Designing an antibody against a RelE family protein

An arginine projects from a helix of the target, a RelE family protein, offering both a positive charge and a long side chain to pack against. A lysine, an isoleucine and a glutamate lie close by on the same helix. The binder is an antibody Fv, numbered sequentially along each chain rather than by an antibody convention. All structures and binding verdicts here come from computation, not experiment.

Target sequence: MGEYDVLLGDDAREFLDVADGKTERICRETLGYLAENPYPGRGRGDTERLPIDGRRDRYRMHISRTYTAIYTVLEDEAEVRVLEIVPIDEAHKRYGF

Starting antibody: VH: QVQLVQSGAEVKKPGASVKVSCKASGYTFTSYAMHWVRQAPGQGLEWMGYIAIGLGSVKYHQNFKDRVTMTRDTSISTAYMELSRLRSDDTAVYYCARADVDYEFSEVFGYWGQGTTVTVSS VL: DIVMSQSPSSLSASVGDRVTITCKSSQSLHYSISGKDDLAWYQQKPGKSPKLLIYWASNLESGVPDRFSGSGSGTDFTLTISSLQPEDFATYYCQQDLDGFTFGQGTKLEIK

Here is the predicted structure of the unmutated complex.
Amino acid sequence: MGEYDVLLGDDAREFLDVADGKTERICRETLGYLAENPYPGRGRGDTERLPIDGRRDRYRMHISRTYTAIYTVLEDEAEVRVLEIVPIDEAHKRYGF
Amino acid sequence: QVQLVQSGAEVKKPGASVKVSCKASGYTFTSYAMHWVRQAPGQGLEWMGYIAIGLGSVKYHQNFKDRVTMTRDTSISTAYMELSRLRSDDTAVYYCARADVDYEFSEVFGYWGQGTTVTVSS
Amino acid sequence: DIVMSQSPSSLSASVGDRVTITCKSSQSLHYSISGKDDLAWYQQKPGKSPKLLIYWASNLESGVPDRFSGSGSGTDFTLTISSLQPEDFATYYCQQDLDGFTFGQGTKLEIK
Repeated sequence: MGEYDVLLGDDAREFLDVADGKTERICRETLGYLAENPYPGRGRGDTERLPIDGRRDRYRMHISRTYTAIYTVLEDEAEVRVLEIVPIDEAHKRYGF
Repeated sequence: QVQLVQSGAEVKKPGASVKVSCKASGYTFTSYAMHWVRQAPGQGLEWMGYIAIGLGSVKYHQNFKDRVTMTRDTSISTAYMELSRLRSDDTAVYYCARADVDYEFSEVFGYWGQGTTVTVSS
Repeated sequence: DIVMSQSPSSLSASVGDRVTITCKSSQSLHYSISGKDDLAWYQQKPGKSPKLLIYWASNLESGVPDRFSGSGSGTDFTLTISSLQPEDFATYYCQQDLDGFTFGQGTKLEIK
């Protein structure tokens, strides 16, 4: 049942705009996993909650072994907002996971 | 079991439009892209474009960009391909195919619809 | 578009024969992010939709008999059927997924 609208923020759109066509396609398909269920341990995506500056509303999903999408879930609106897509190594440096 | 069932055969006149449906079952519809591939009589396979079902975003091959629209209705797990301003050389079998994405960027068409024959004639 | 050229366009063979079909791309199909060659092989029988046989040039799809194998890299790829069976008479297509999607023109395999 839990169907969500997946929306791309400006930083995520910018990443996709400069990516090669295959990377863009795979990212868009993988981000679609969040539409069924964006929460860790559910749905198809490889997702985890991120502890960012004491915040509890941030999540990440791996896109292959190369990239990570950072997102938030607005449950009342049934929306997933993808904030950024970055290389996994960069995400590890920024967020410590 | 994964199944893609397409709408029935169509006979159209030049200049008309056709809308082919592809109803999916046996899997989570929003977690896969749907591609459309056509095959003219006695010819090979020609990729037309895709829709990323979860996001709703589309990409069309340049040969069809001006005439094709791909959509989906997630409430009934159905994808659509509409081709406008039909010509006799659009006569073909039109297939929907589910793209399976591997973690290492492999995209293959593991599941195909049965095909929809569209005949464009005077 | 990346052009995919198959050879031969058709061939005749007998049950039990070893059959080799080649596919040549206009540019390398190696994708640096995956480290794989983005080449798949499909089988299509008359009046039927295509069936996936091989992906990443050499990986056999689940449920496909192991008499089918794929090899090659870069621009040159080969599909091999080690001992042809009656159900293998069909048209075979290679396909790239590195830059859009392009199919070869097909190779029709007929009974001798």

The arginine is target R25. Initially, heavy-chain Y50 and light-chain F101 rest against it, and heavy-chain E107 pairs with its charge. Light-chain D38 and D97 form salt bridges with target K22, while heavy-chain V101 and F105 cover target I26.

The first mutant combines heavy-chain A99D and D102E in CDR-H3 with light-chain G100E in CDR-L3. The alanine grazes target E29, the aspartate has no lasting contact, and the glycine grazes target R25. The set is predicted to be helpful and becomes the parent sequence. Heavy-chain E104 gains packing against target R65, but heavy-chain V101 loses its contact with target E29, and the new D99 puts a like charge near that glutamate. These contacts do not readily explain the gain.

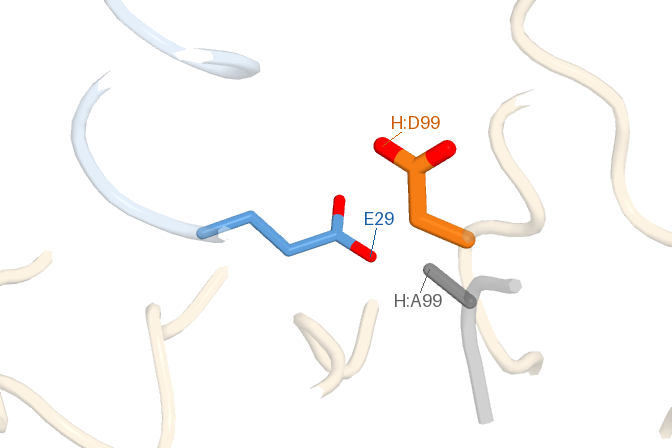
Heavy-chain A99D beside target E29, with the old side chain gray, the new one orange and the target blue. Only one of the repeated predictions is pictured each time, with dashes for its possible hydrogen bonds; the text follows the consensus of the predictions, so the two can differ.

Next come heavy-chain Y32H in CDR-H1 and E104D and F105Y in CDR-H3. Y32 packs and hydrogen-bonds with target R44, E104 pairs with target R65, and F105 lies among target K22, T23, I26, S64, T66 and Y67. Predicted to be helpful, all three are carried forward. H32 and D104 preserve the polar links, while Y105 adds hydrogen bonds to target S64 and T66. Its hydroxyl plausibly suits this polar edge, though this mutant cannot apportion credit.

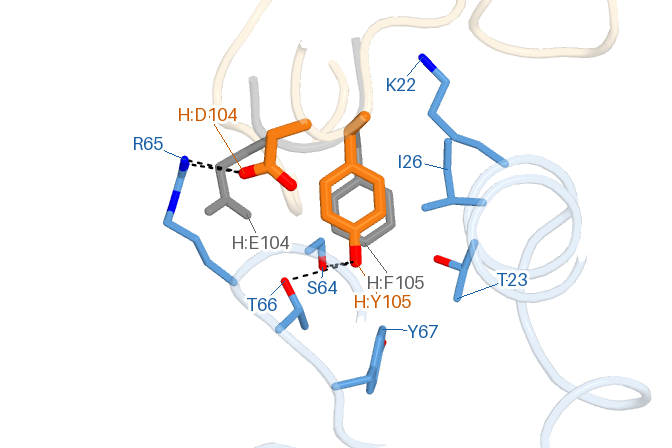
Heavy-chain F105Y and E104D with target K22, I26, S64, R65 and T66.

Light-chain F101Y adds a hydroxyl to the CDR-L3 ring lying against target R25. This is predicted to be very harmful, so phenylalanine stays. The tyrosine hydrogen-bonds to the arginine instead of packing against it, suggesting that the ring contact is worth more here.

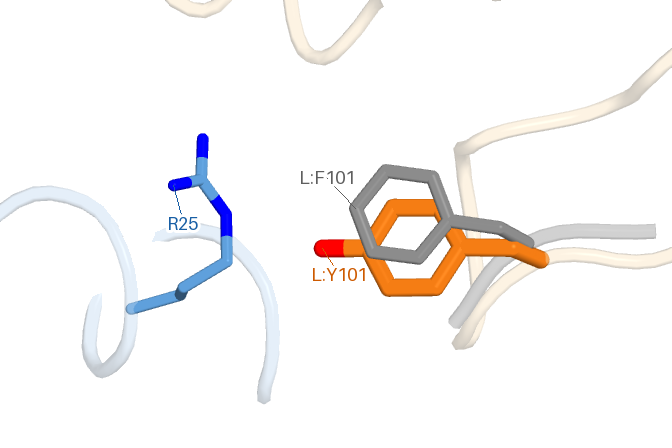
Light-chain F101Y beside target R25.

Heavy-chain G54N gives a side chain to a CDR-H2 glycine that skims target G32 and A35. The substitution is predicted to be severely harmful and is dropped. No reliable model of the complex emerges; perhaps space is tight, or the loop needs glycine's flexibility.

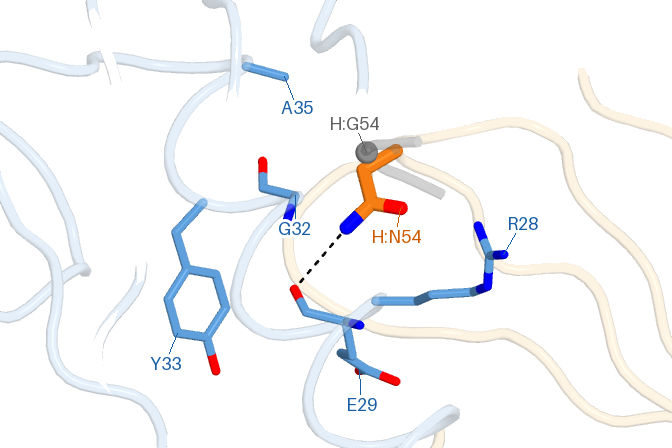
Heavy-chain G54N near target G32, Y33 and A35.

In CDR-H1, heavy-chain A33N replaces an alanine that only just reaches target E29. It is predicted to be helpful and joins the parent sequence. N33 hydrogen-bonds to the backbone of target R25, packs against target E29 and bonds to that glutamate through its own backbone. This closer fit to the helix apparently outweighs contacts lost elsewhere with target R28 and E3.

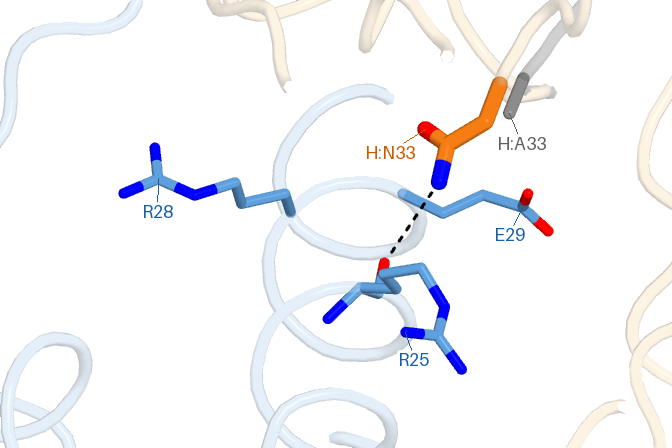
Heavy-chain A33N with target R25, R28 and E29.

Heavy-chain S57T alters a CDR-H2 serine that hydrogen-bonds to target R28. The change is predicted to be harmless but brings no real gain, and serine remains. Threonine makes the same bond, so its extra methyl group seems to matter little.

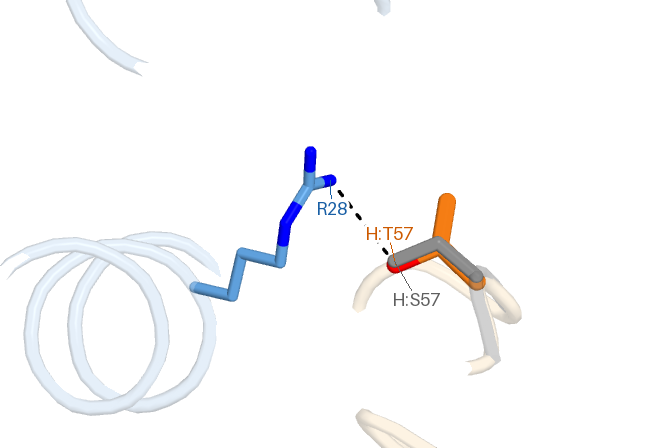
Heavy-chain S57T beside target R28.

Light-chain E100W exchanges a glutamate in faint contact with target R25 for tryptophan. Predicted to be strongly harmful, it is discarded. The ring packs against target G21 and R25, but light-chain Y31 loses target D20, and heavy-chain N33 loses its backbone bond to target E29. The bulk may win local contact by disturbing its surroundings.

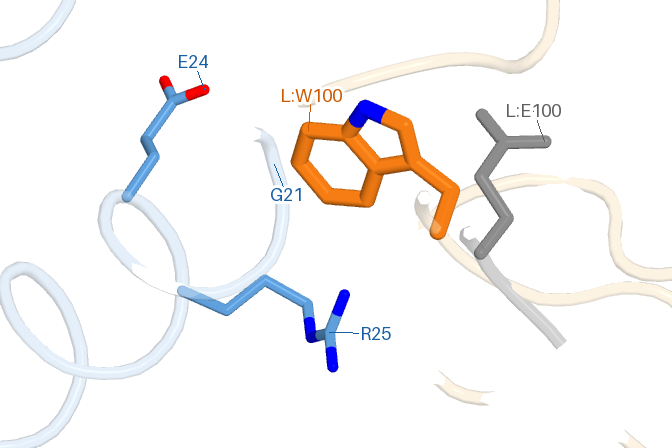
Light-chain E100W with target G21, E24 and R25.

Heavy-chain T30K, H32R and Y105Q arrive together. T30, in CDR-H1, touches target A35, H32 bonds to target R44, and Y105 spans target K22, I26, S64 and T66. The combination is predicted to be very harmful, leaving the parent sequence unchanged. K30 and R32 gain salt bridges to target D5 and E29, respectively, yet R32 sits near the positive target R44, and Q105 lacks the bond to target T66 and the packing against K22. Either repulsion or the missing ring could outweigh the new charge pairs.

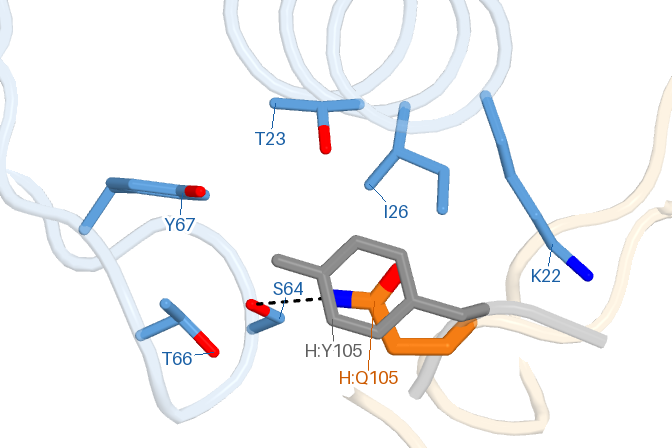
Heavy-chain Y105Q among target K22, I26, S64 and T66.

Heavy-chain Y105F removes only the hydroxyl that reaches target S64 and T66. This reversal is predicted to be highly harmful, and tyrosine is retained. Phenylalanine still packs against target K22, I26 and S64, but cannot make the side-chain hydrogen bonds. Because the substitution stands alone, it supports the inference that the hydroxyl matters in this parent sequence.

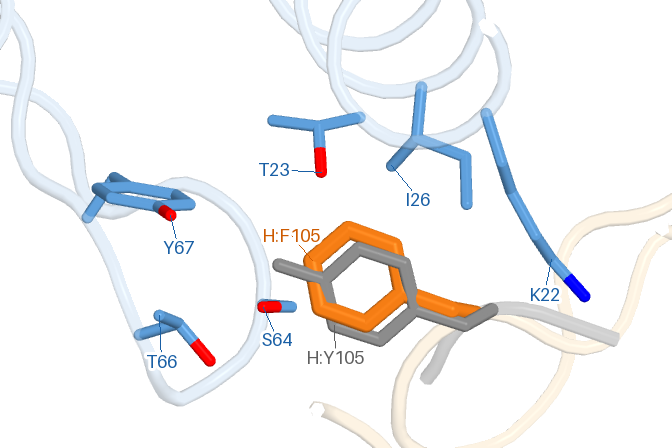
Heavy-chain Y105F among target K22, I26, S64, T66 and Y67.

In CDR-H3, heavy-chain E107Y replaces a glutamate that now forms salt bridges with target K22 and R25. The mutant is predicted to be very harmful and is set aside. Tyrosine packs against target K22 and I26, but the salt bridges vanish, as do the hydrogen bonds of heavy-chain N33. A neutral ring seems a poor substitute for an acid between positive side chains.

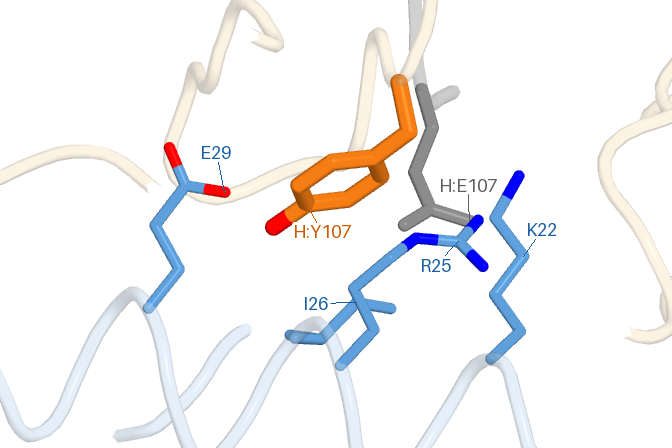
Heavy-chain E107Y with target K22, R25, I26 and E29.

Another mutant joins heavy-chain L55Y to light-chain Y31D and E100Y. The CDR-H2 leucine nestles against target V6, R28 and L31, the CDR-L1 tyrosine contacts target D20, K22 and T23, and the glutamate brushes target R25. Together they are predicted to be severely harmful, and none is kept. The antibody cannot be placed with confidence, so crowding at heavy-chain 55 and lost packing at light-chain 31 are only possibilities.

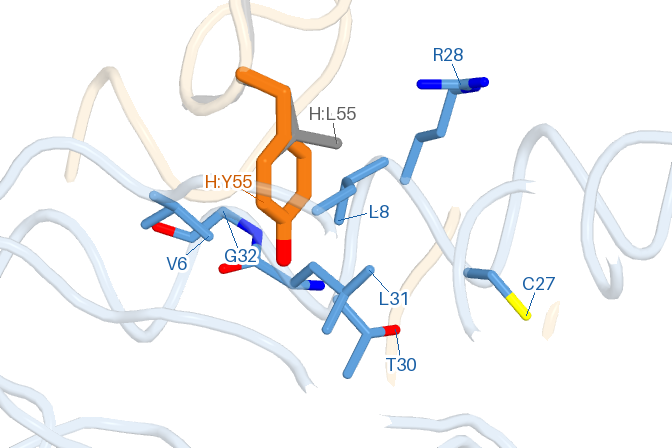
Heavy-chain L55Y, laid onto the earlier design's pose, near target V6, L8, R28 and L31.

Heavy-chain V101L lengthens a CDR-H3 side chain that rests on target I26. It is predicted to be helpful, and leucine enters the parent sequence. L101 reaches target E29 as well as I26, and heavy-chain D99 also packs against that glutamate. Better filling of the space along the helix probably offsets light-chain Y31 losing contact with target D20.

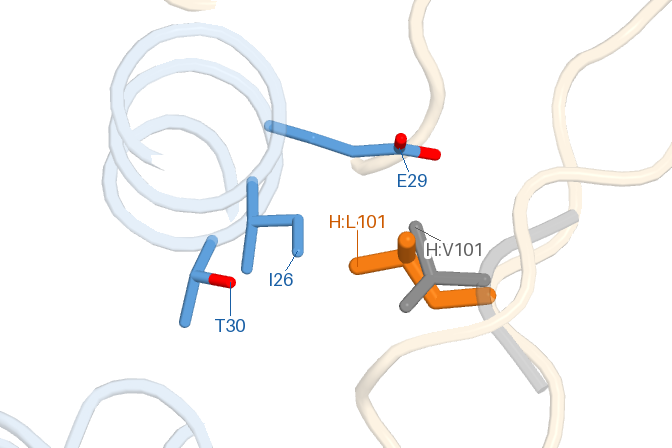
Heavy-chain V101L with target I26, E29 and T30.

Heavy-chain H32Y, N33S and L101S change residues that touch, in turn, target R44, target R25 and E29, and target I26 and E29. The trio is predicted to be harmful and is not adopted. Y32 bonds and packs with target R44, and both serines hydrogen-bond to target E29. However, S33 misses the backbone of target R25 and neither serine preserves the earlier packing, so the shorter side chains may be responsible.

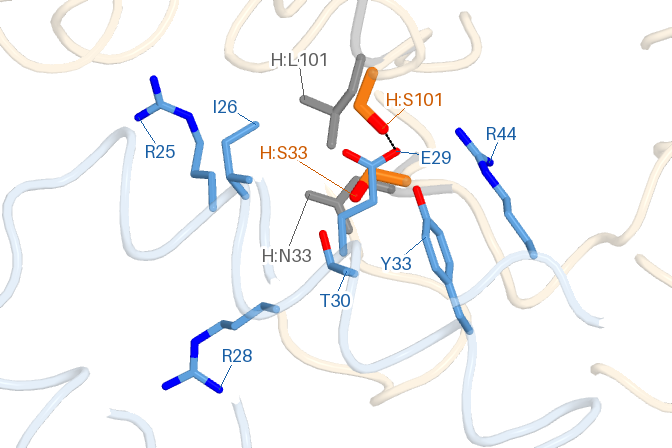
Heavy-chain L101S and N33S with target R25, I26 and E29.

Now consider heavy-chain G54H and S57Y with light-chain I33L. The glycine skims target G32 and A35, the serine bonds and packs with target R28, and the CDR-L1 isoleucine lightly touches target T23 and T66. This set is predicted to be strongly harmful, so the parent sequence stands. There is no trustworthy arrangement to inspect. Losing the glycine may suffice, as with heavy-chain G54N, but the other substitutions could contribute.

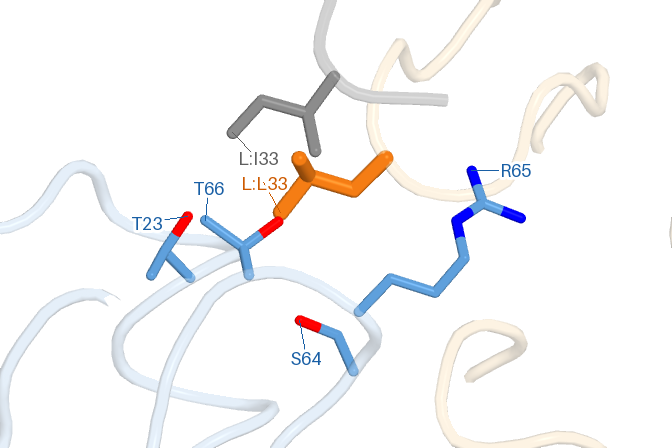
Light-chain I33L near target T23, S64, R65 and T66.

Heavy-chain L55G and Y105Q are combined with light-chain I33T. The leucine lies against target V6, R28 and L31, the tyrosine bonds to target K22, S64, T66 and the R65 backbone, and the isoleucine grazes target T23 and T66. The mutant is predicted to be very harmful and is rejected. Its placement is too uncertain to assign contacts, although removing both the leucine side chain and the tyrosine ring plausibly loosens separate parts of the interface.

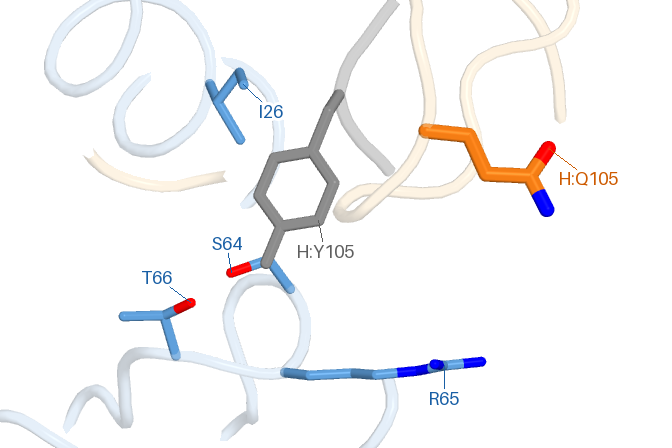
Heavy-chain Y105Q with target I26, S64, R65 and T66.

The best design overall is the mutant that introduces heavy-chain V101L. It also carries heavy-chain Y32H, A33N, A99D, D102E, E104D and F105Y, and light-chain G100E. Its interface is confidently modelled, and it is predicted to bind far better than the starting antibody.

Final sequence: VH: QVQLVQSGAEVKKPGASVKVSCKASGYTFTSHNMHWVRQAPGQGLEWMGYIAIGLGSVKYHQNFKDRVTMTRDTSISTAYMELSRLRSDDTAVYYCARDDLEYDYSEVFGYWGQGTTVTVSS VL: DIVMSQSPSSLSASVGDRVTITCKSSQSLHYSISGKDDLAWYQQKPGKSPKLLIYWASNLESGVPDRFSGSGSGTDFTLTISSLQPEDFATYYCQQDLDEFTFGQGTKLEIK

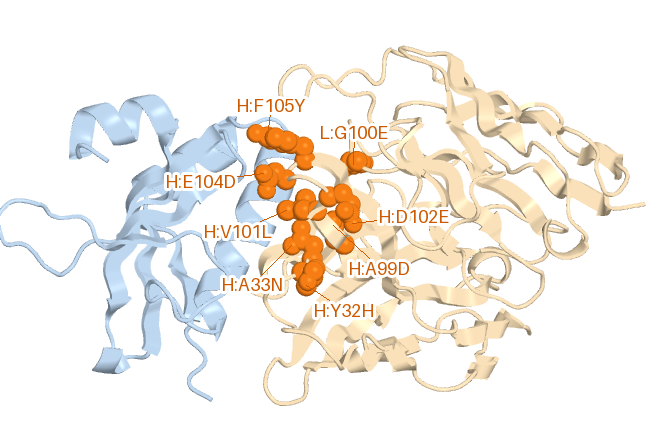
The whole final complex, with the target pale blue, the binder pale orange and side chains that differ from the start as orange spheres.

Against this target, the predictions favor acidic partners for target K22 and R25, especially heavy-chain E107, with light-chain D38 and D97 as untested support. They favor phenylalanine at light-chain 101 against the arginine, but tyrosine at heavy-chain 105, where a hydroxyl can reach target S64 and T66. Along the helix, they prefer asparagine at heavy-chain 33 for hydrogen bonding and leucine at heavy-chain 101 for packing.

The predictions also favor keeping glycine at heavy-chain 54 and accept serine or threonine at heavy-chain 57. Leucine at heavy-chain 55 looks worth keeping, though it is only ever changed alongside other residues. They argue against bulky aromatics at light-chain 100, against trading the central salt bridges for packing and, more tentatively, against placing a positive charge beside target R44.